# Side-chain changes in a minibinder against sulfatase-modifying factor 1

The target is sulfatase-modifying factor 1: MRSFLQIQVGLVMLSATARLSAGDCGCSKISRETEKDVLDKSPSATLLVDNRTEEGVCNFLSYEDVMENAASYSKRGKMVLIPKGKFIMGNNNEDLFWDDGEHPEREVYINAFYMDETEVTNEQFAVFVEETNYVTDSEKFNDSVVFDQQITEIARKQNLITSVPMAPWWYNVKGAYWKQPFGVGSSWTDLKDHPVVTVSWNDAVAYCKWAGKRLPTEAEWEYACRGGKNKKDFPWGNNMKPFNKHRANTWTGVFPKHNDEEDGFKWTAPSRSFPPNDFGLYEMTGNVWEWVEDWWTAMHHKGPLYNPRGPDDGVEKVKKGGSFMCHISYCNRYRCSGRHYNTPDTSATNLGFRCVRSVPVY

The starting minibinder is: MREEIERKVKRSLAGHFDFSKVKEIVVEILDLGKDGEEDFQVVATVTMNDGSRFVYIYLFSKGRLFLLNFFKEEL

Predicted complex (target, then binder):
């Protein structure tokens, strides 16, 4: 189990040793002050990372390596600081799908953390795959679930699709994965600044870890989504269309037959297509569902809770935020407290993620 | 196969329902596959002690259980 330092800021110095022991070089010379100062003043100079060699000799990154790493961090996405705080998590509205487990409303305290401004994009995910040769779950299984309207003509003609009669807007599509998310003939290169989709929870964990990050907990995600507002449905308030303006990418029309595209997008939208919330986060609701760390449960402790992480085990992982396919008449889950799930090795064309990084404590 | 599917469905539903309030779970499996395929539509109908009913629709493929839809059945 990964031990994550969730420490009260005012009480604890970050231990420089636990994650950088003999197995990874053992020289923990990136001080909390040095990392913070350089990130604040010059990202190109932030990482004097020691790496232990086979002989037990630590190697510091050269200036050239620091400049190269800074460019890599630039491609891994900009993050914002989410302040320490408390909020009311969940929703007691009895008109909601009760078995979604948004209830009970509960007081939650969250430490400060950094969060990606946007969902991870195809361009960002491509860097990860190029550097690591990572193979996604959908590649290993050679299929993924694809929204009917997105399926390529080639995949249909080659009989690479399997319909699910009681959910006919979903097909299992052989050969669908993140590089060709709609099946053979589609390409991620047409969607570089869109959220990466057709990625599993396992894939999201692997990406975030490679980036020096992690998935948010459900509580971190929901706190960030709410943007400092209490008991509001959306990141900007309770009105879905303030001043008759769309603030999120959702379905506008008769699902699944016709998307009116009133928000300007038929499927996913590029990153930063809508205004950010008060914390500076984009597309927290709508666009794509986002994987979070927690195992699913519909049954929550009443609180107060401190940096809760959900159950220790389970069958399904939580996803948050809803997607472009959501509409109030059948999927009122594109709210900050909205939640759903799937198993960690499954994927879909409306499901992506974003990462967080803990604030070092001193 | 059927036993594996039913077991995975019941484990999934255990995260969603207090089973002491569940009267019955019926699992219906439809083979979607061509010869040699392992794709199945799985429909789980949960009847609660109070008579309310919930329907879960999954794709089961190569040991994975994808939730695709669910709804409360109107009486």
């Amino acid at each position: 189990m990964r031990s994550f330092l969730q420490i009260q800021v005012g009480l604890v110095m970050l231990s420089a040793t636990a994650r950088l022991s003999a197995g990874d070089c053992g020289c923990s010379k990136i001080s909390r002050e040095t990392e913070k100062d350089v990130l604040d003043k010059s990202p190109s100079a932030t990482l004097l990372v020691d790496n232990r060699t086979e002989e037990g000799v630590c190697n510091f990154l050269s200036y050239e390596d620091v400049m190269e790493n800074a460019a890599s961090y630039s491609k891994r996405g900009k993050m914002v600081l989410i302040p320490k705080g408390k909020f009311i998590m969940g929703n007691n509205n009895e008109d909601l799908f009760w078995d979604d487990g948004e209830h009970p409303e509960r007081e939650v305290y969250i430490n400060a953390f950094y969060m990606d401004e946007t969902e991870v994009t195809n361009e960002q995910f491509a860097v990860f795959v190029e550097e690591t040769n990572y193979v996604t779950d959908s590649e290993k299984f050679n299929d993924s679930v694809v929204f009917d309207q997105q399926i390529t003509e080639i995949a249909r003609k080659q009989n690479l699709i399997t319909s699910v009669p009681m959910a006919p807007w979903w097909y299992n599509v052989k050969g669908a994965y993140w590089k060709q998310p709609f099946g053979v003939g589609s390409s991620w290169t047409d969607l570089k600044d869109h959220p990466v989709v057709t990625v599993s929870w396992n894939d999201a964990v692997a990406y975030c870890k490679w980036a020096g990050k992690r998935l948010p907990t459900e509580a971190e995600w929901e706190y960030a989504c709410r943007g400092g507002k209490n008991k509001k449905d959306f990141p900007w308030g309770n009105n879905m269309k303030p001043f008759n303006k769309h603030r999120a990418n959702t379905w506008t029309g008769v699902f699944p037959k016709h998307n009116d595209e009133e928000d300007g997008f038929k499927w996913t939208a590029p990153s930063r297509s809508f205004p950010p919330n008060d914390f500076g986060l984009y597309e927290m609701t709508g666009n794509v569902w986002e994987w979070v760390e927690d195992w699913w449960t519909a049954m929550h402790h009443k609180g107060p809770l401190y940096n809760p992480r959900g159950p220790d085990d389970g069958v399904e992982k939580v996803k948050k935020g809803g997607s472009f396919m959501c509409h109030i008449s059948y999927c009122n889950r594109y709210r900050c407290s909205g939640r759903h799930y799937n198993t960690p090795d499954t994927s879909a064309t409306n499901l992506g993620f974003r990462c967080v990084r803990s604030v070092p404590v001193y | 196969m059927r036993e594996e599917i039913e077991r995975k469905v019941k484990r999934s539903l255990a995260g969603h329902f207090d089973f002491s309030k569940v009267k019955e779970i019926v699992v219906e499996i439809l083979d979607l596959g061509k010869d040699g395929e392992e794709d199945f539509q799985v429909v789980a109908t949960v009847t609660m002690n109070d008579g309310s009913r919930f329907v879960y629709i999954y794709l089961f493929s190569k040991g994975r259980l994808f939730l695709l839809n669910f709804f409360k059945e109107e009486l």

All structures and binding effects described here are computed predictions, not measurements.

## R64→M

Scoring of R64→M against the target places its predicted binding far below that of the starting design. In the binder's fourth strand, R64 lies against target F141 and D345 and forms a salt bridge with D143. Methionine is long but uncharged, so losing a positive charge beside two aspartates plausibly explains the drop. The variant cannot be placed reliably on the target, leaving its contacts unknown, and the starting design remains the current lead.

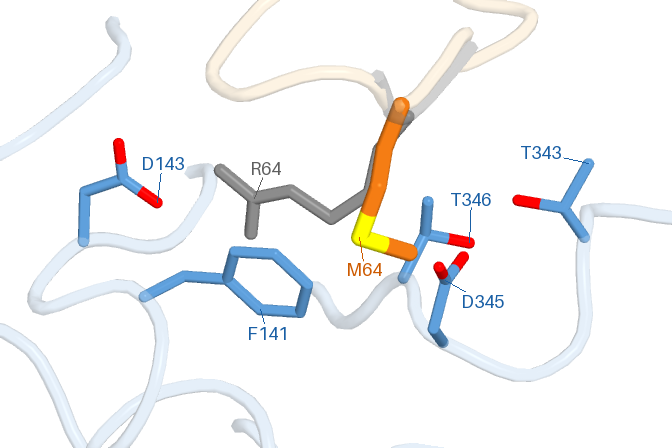
R64→M laid onto the starting design's pose, with the old side chain gray, the new one orange, and target residues including F141, D143 and D345 blue. These views use one predicted model apiece and draw its polar contacts as dashes; the text counts only contacts that most of the models share.

## K34→R

Modeled next is K34→R, which appears to leave binding unaffected. The binder's loop lysine hydrogen-bonds to the backbone of target I161. Arginine instead bonds to the backbones of target L160 and N172, and both bonds to and rests against T162. These extra contacts bring no evident advantage, and lysine stays.

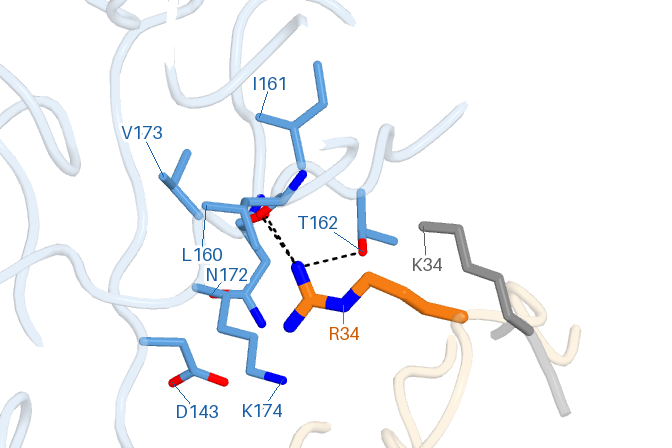
K34→R with target L160, I161, T162 and N172.

## F66→L

F66→L is predicted to be probably indistinguishable from the current lead. In the binder's fourth strand, phenylalanine touches target V145 and T346, whereas leucine keeps only T346. The aromatic ring seems dispensable, but the change is not adopted.

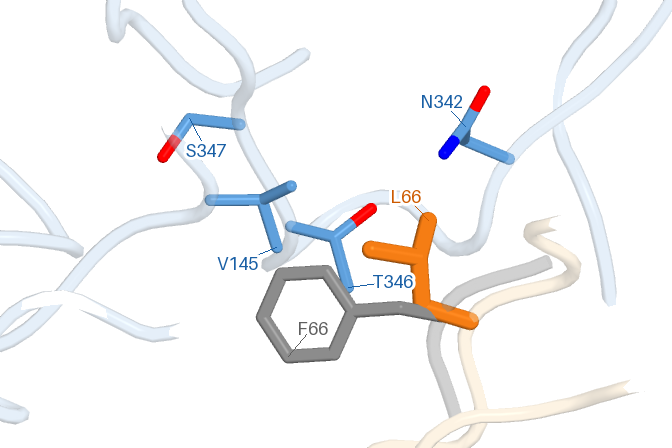
F66→L with target V145, N342 and T346.

## N69→F

Predicted binding puts N69→F level with the current lead. Either side chain at this fourth-strand position rests against target W169. A second aromatic ring beside the tryptophan apparently adds little, and the binder keeps N69.

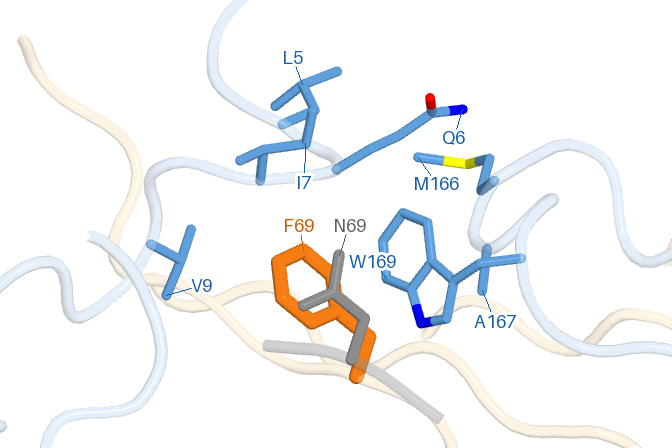
N69→F with target M166, A167 and W169.

## F66→I

When F66→I is modeled, it appears to enhance binding. Isoleucine meets the same target residues as phenylalanine, V145 and T346, so the contacts alone do not explain the gain. Its β-branched shape generally suits strands and may contribute here. This variant becomes the current lead.

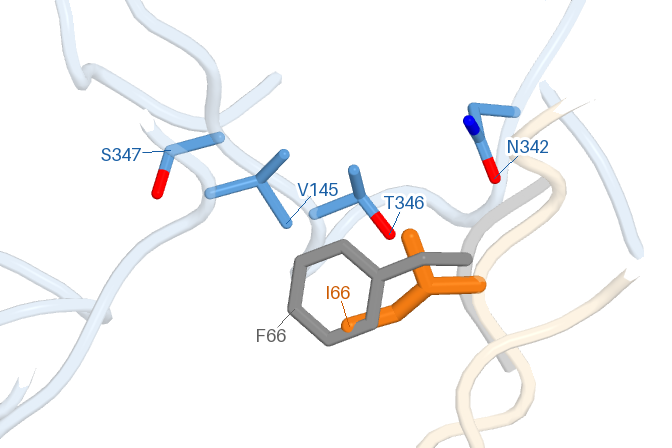
F66→I with target V145, N342 and T346.

## G15→N

For G15→N, expected binding is probably no different from the current lead's. Glycine in the binder's first helix only grazes target W296 and A298. Asparagine also comes near target T297, V315 and E316, but engages none firmly. Glycine is retained.

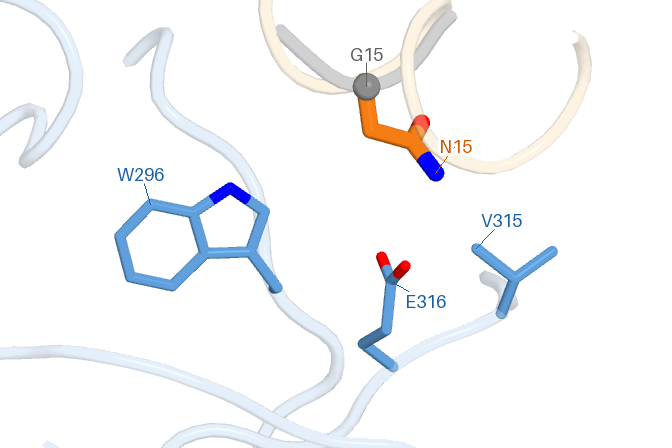
G15→N with target W296, V315 and E316.

## L68→W

The prediction for L68→W falls far below the current lead. From the binder's fourth strand, leucine nestles among target V145, V164, A167 and W170. Tryptophan gives up V145 and reaches target Y171, while binder D39 and S61 lose their hydrogen bonds to target N172. The indole is probably too bulky for this hydrophobic site and displaces its neighbors. Leucine stays.

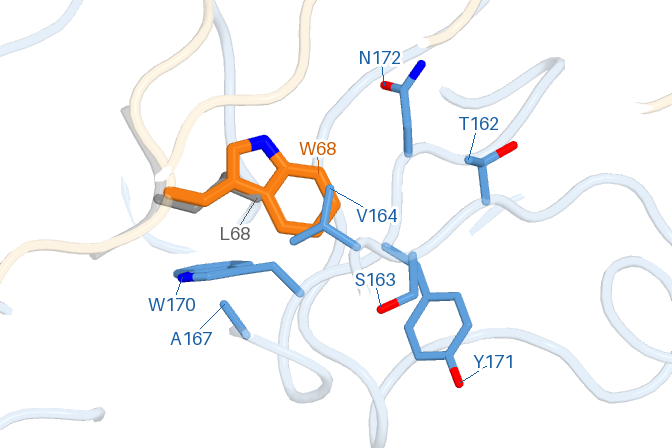
L68→W with target V164, A167, W170, Y171 and N172.

## D39→E

In the model, D39→E appears to leave binding much as it was. Both acids in this binder loop hydrogen-bond to target N172 and sit near the like charge of target D143. The longer glutamate adds packing and a hydrogen bond with target T162, but binder S61 loses its bond to N172 and binder I66 parts from target V145. Gains and losses may cancel, and aspartate is kept.

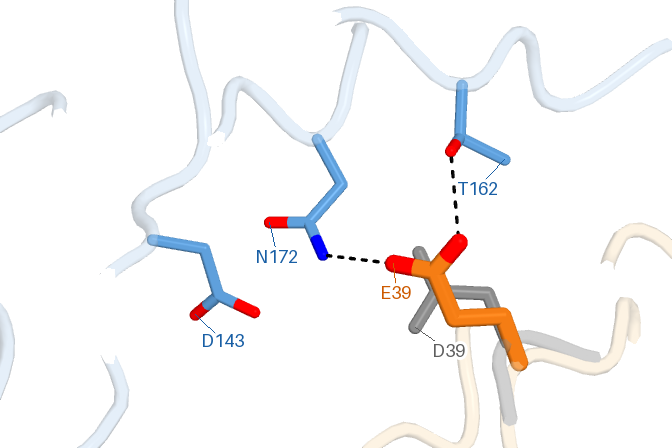
D39→E with target D143, T162 and N172.

## Q41→I

Q41→I is flagged in the prediction as probably far looser than the current lead. Glutamine in the binder's second strand lies along target V164 and M166 and hydrogen-bonds to the M166 backbone. Isoleucine has no polar group for that bond and retains only V164. Binder L32 also loses its hold on target T162, V164 and P165.

A new bond from binder N69 to the target's M166 backbone does not compensate, suggesting that glutamine's reach and amide help seat this whole target loop. The change is dropped.

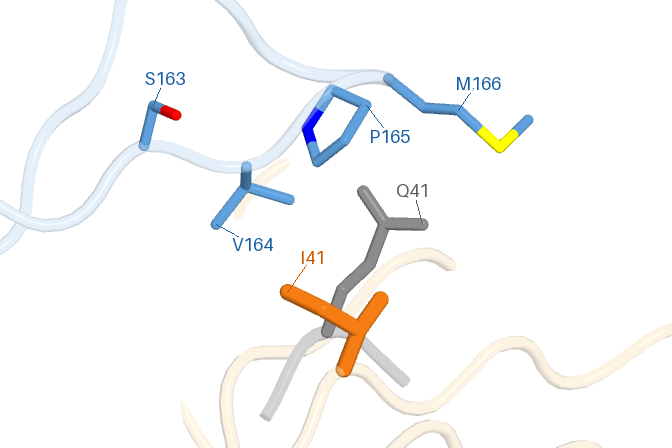
Q41→I with target V164, P165 and M166.

## F54→Y

Scoring places F54→Y alongside the current lead in predicted binding. Phenylalanine in the binder's third strand leans on target W98, while tyrosine makes no lasting contact with the target. That aromatic pairing seems to contribute little. F54 remains.

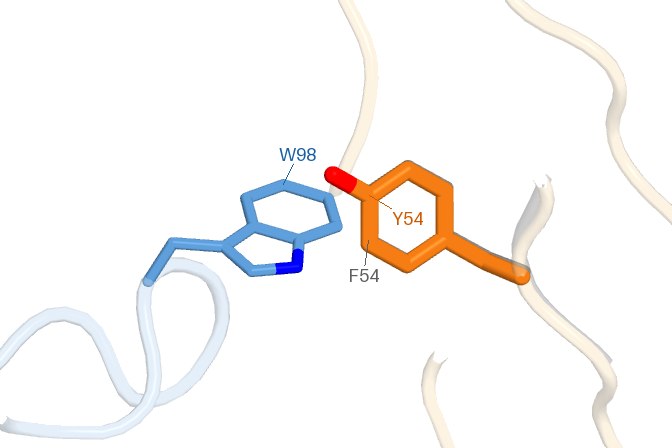
F54→Y with target W98.

## L30→A

What is modeled here is L30→A, and binding appears unaffected. Leucine in the binder's first strand merely brushes target P165, so shortening it to alanine, which has no steady contact, probably sacrifices little. The current lead is unchanged.

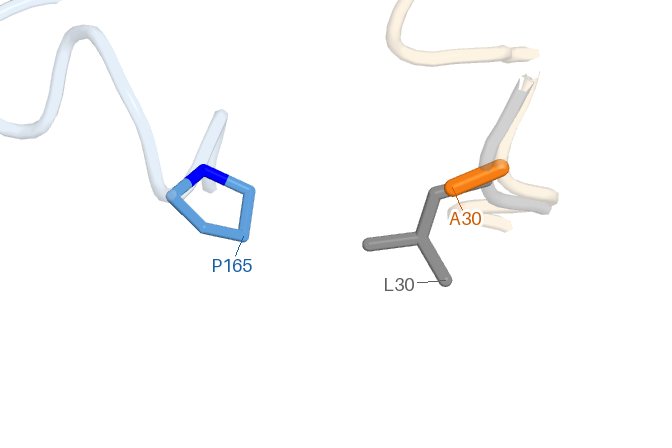
L30→A with target P165.

## V43→T

V43→T is expected to bind about as tightly as the current lead. The two similarly shaped side chains, in the binder's second strand, both just skim target M166. Elsewhere, binder N69 gains a hydrogen bond to the M166 backbone and binder S61 loses its bond to target N172. This peripheral position seems to tolerate a hydroxyl, though valine is carried forward.

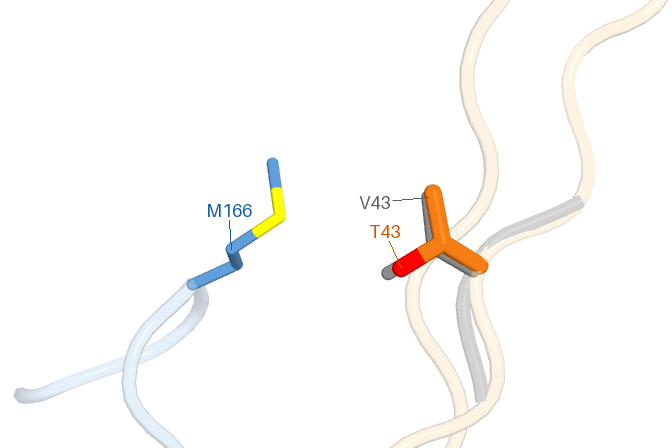
V43→T with target M166.

## I66→Q

Computed binding for I66→Q is on a par with the current lead. Glutamine keeps the contact with target T346 but loses V145. Again, binder N69 gains a bond to the target's M166 backbone and binder S61 loses one to target N172. Since a polar side chain without β-branching does about as well, neither hydrophobicity nor branching fully explains isoleucine's advantage over phenylalanine. I66 stays.

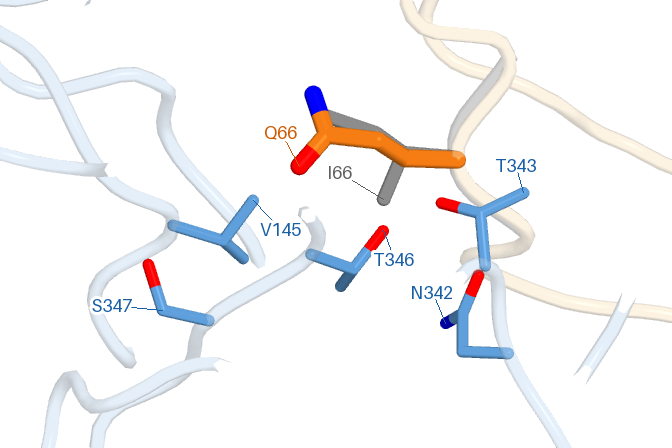
I66→Q with target V145, T343 and T346.

## L59→T

As modeled, L59→T appears to impair binding severely. Leucine extends from the binder's third strand to press against target V164 and N172, whereas the shorter, more polar threonine hardly reaches V164. The hydrogen bonds from binder D39 and S61 to N172 also disappear, as with L68→W. Leucine probably both fills this space and supports the nearby polar contacts, and it is retained.

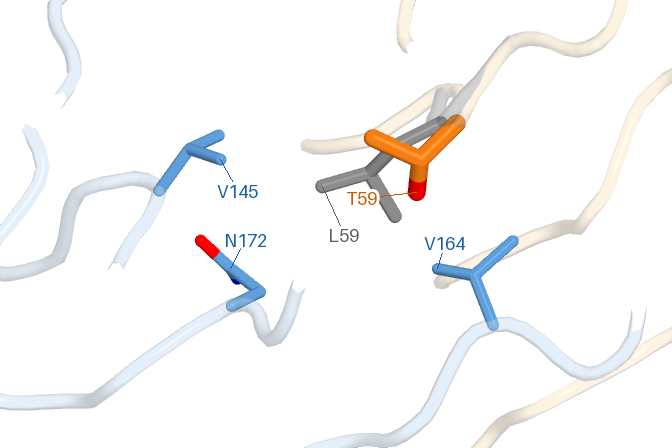
L59→T with target V145, V164 and N172.

## K72→M

K72→M is probably indistinguishable from the current lead in predicted affinity. Neither side chain at this fourth-strand position contacts the target consistently. Binder F70 loses its packing against target H340 without evident cost, and the change is not kept.

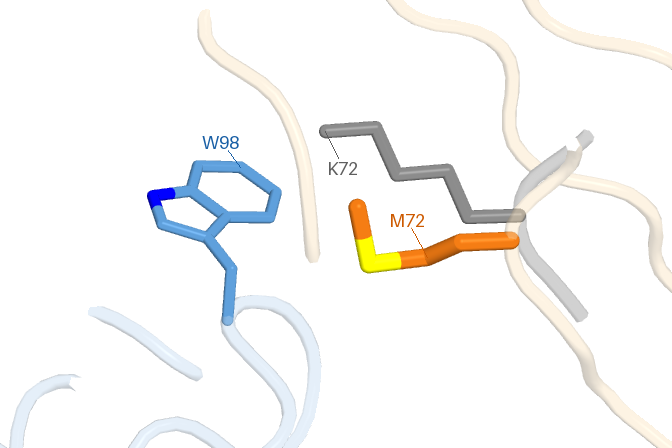
K72→M with target W98.

## F70→K

Scoring of F70→K places its predicted binding above the current lead's. Phenylalanine in the binder's fourth strand sits against a polar patch formed by target D99, R333 and H340. Lysine preserves the H340 contact and forms salt bridges with target D99 and D100, which apparently outweigh its closeness to the positive R333. Meanwhile, binder L67 gains contact with target H340, and binder L32 loses contact with target V164. The change is kept.

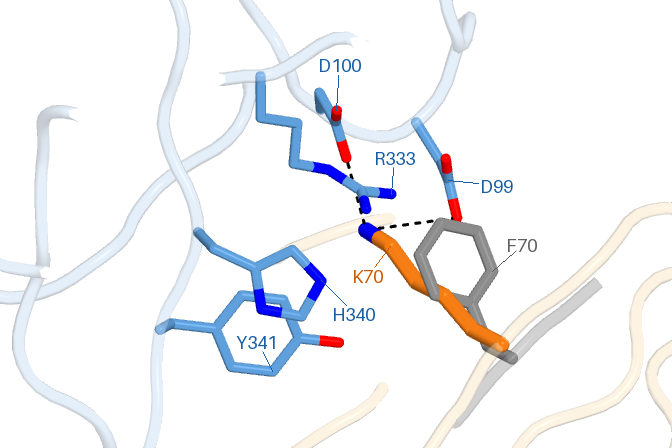
F70→K with target D99, D100, R333 and H340.

## The design carrying F66→I and F70→K

The best design overall combines these two changes and is predicted to bind far better than the start, through a confidently modeled interface.

Its sequence is: MREEIERKVKRSLAGHFDFSKVKEIVVEILDLGKDGEEDFQVVATVTMNDGSRFVYIYLFSKGRLILLNKFKEEL

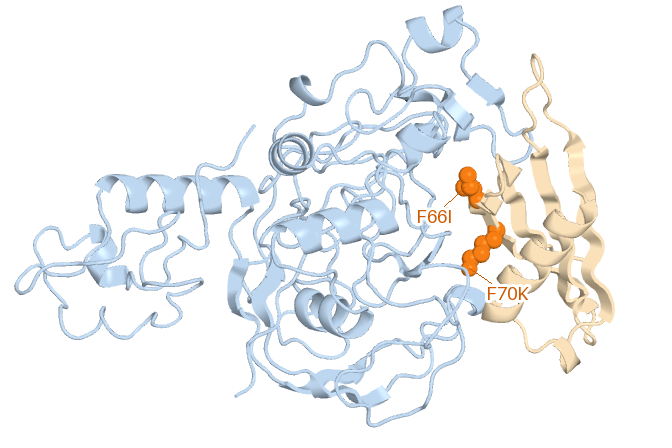
The whole final complex, with the target pale blue, the binder pale orange, and the changed binder side chains I66 and K70 as orange spheres.

## What the target wants from a binder

The predictions favor a closely fitted hydrophobic center, with binder L59 against target V164 and N172, and binder L68 among target V145, V164, A167 and W170. Beside it, they favor glutamine at binder position 41, which both packs against target M166 and bonds to its backbone.

They also favor positive side chains at two acidic patches: binder R64 beside target D143 and D345, and binder K70 beside target D99 and D100. At binder position 66, isoleucine is preferred to phenylalanine, although glutamine does about as well as isoleucine. The changes tried at binder positions 15, 30, 34, 39, 43, 54, 69 and 72 make little predicted difference, even when they add contacts.

On these predictions, a binder should avoid a bulky ring at 68, a short polar side chain at 59, and the loss of either the amide at 41 or the positive charge at 64.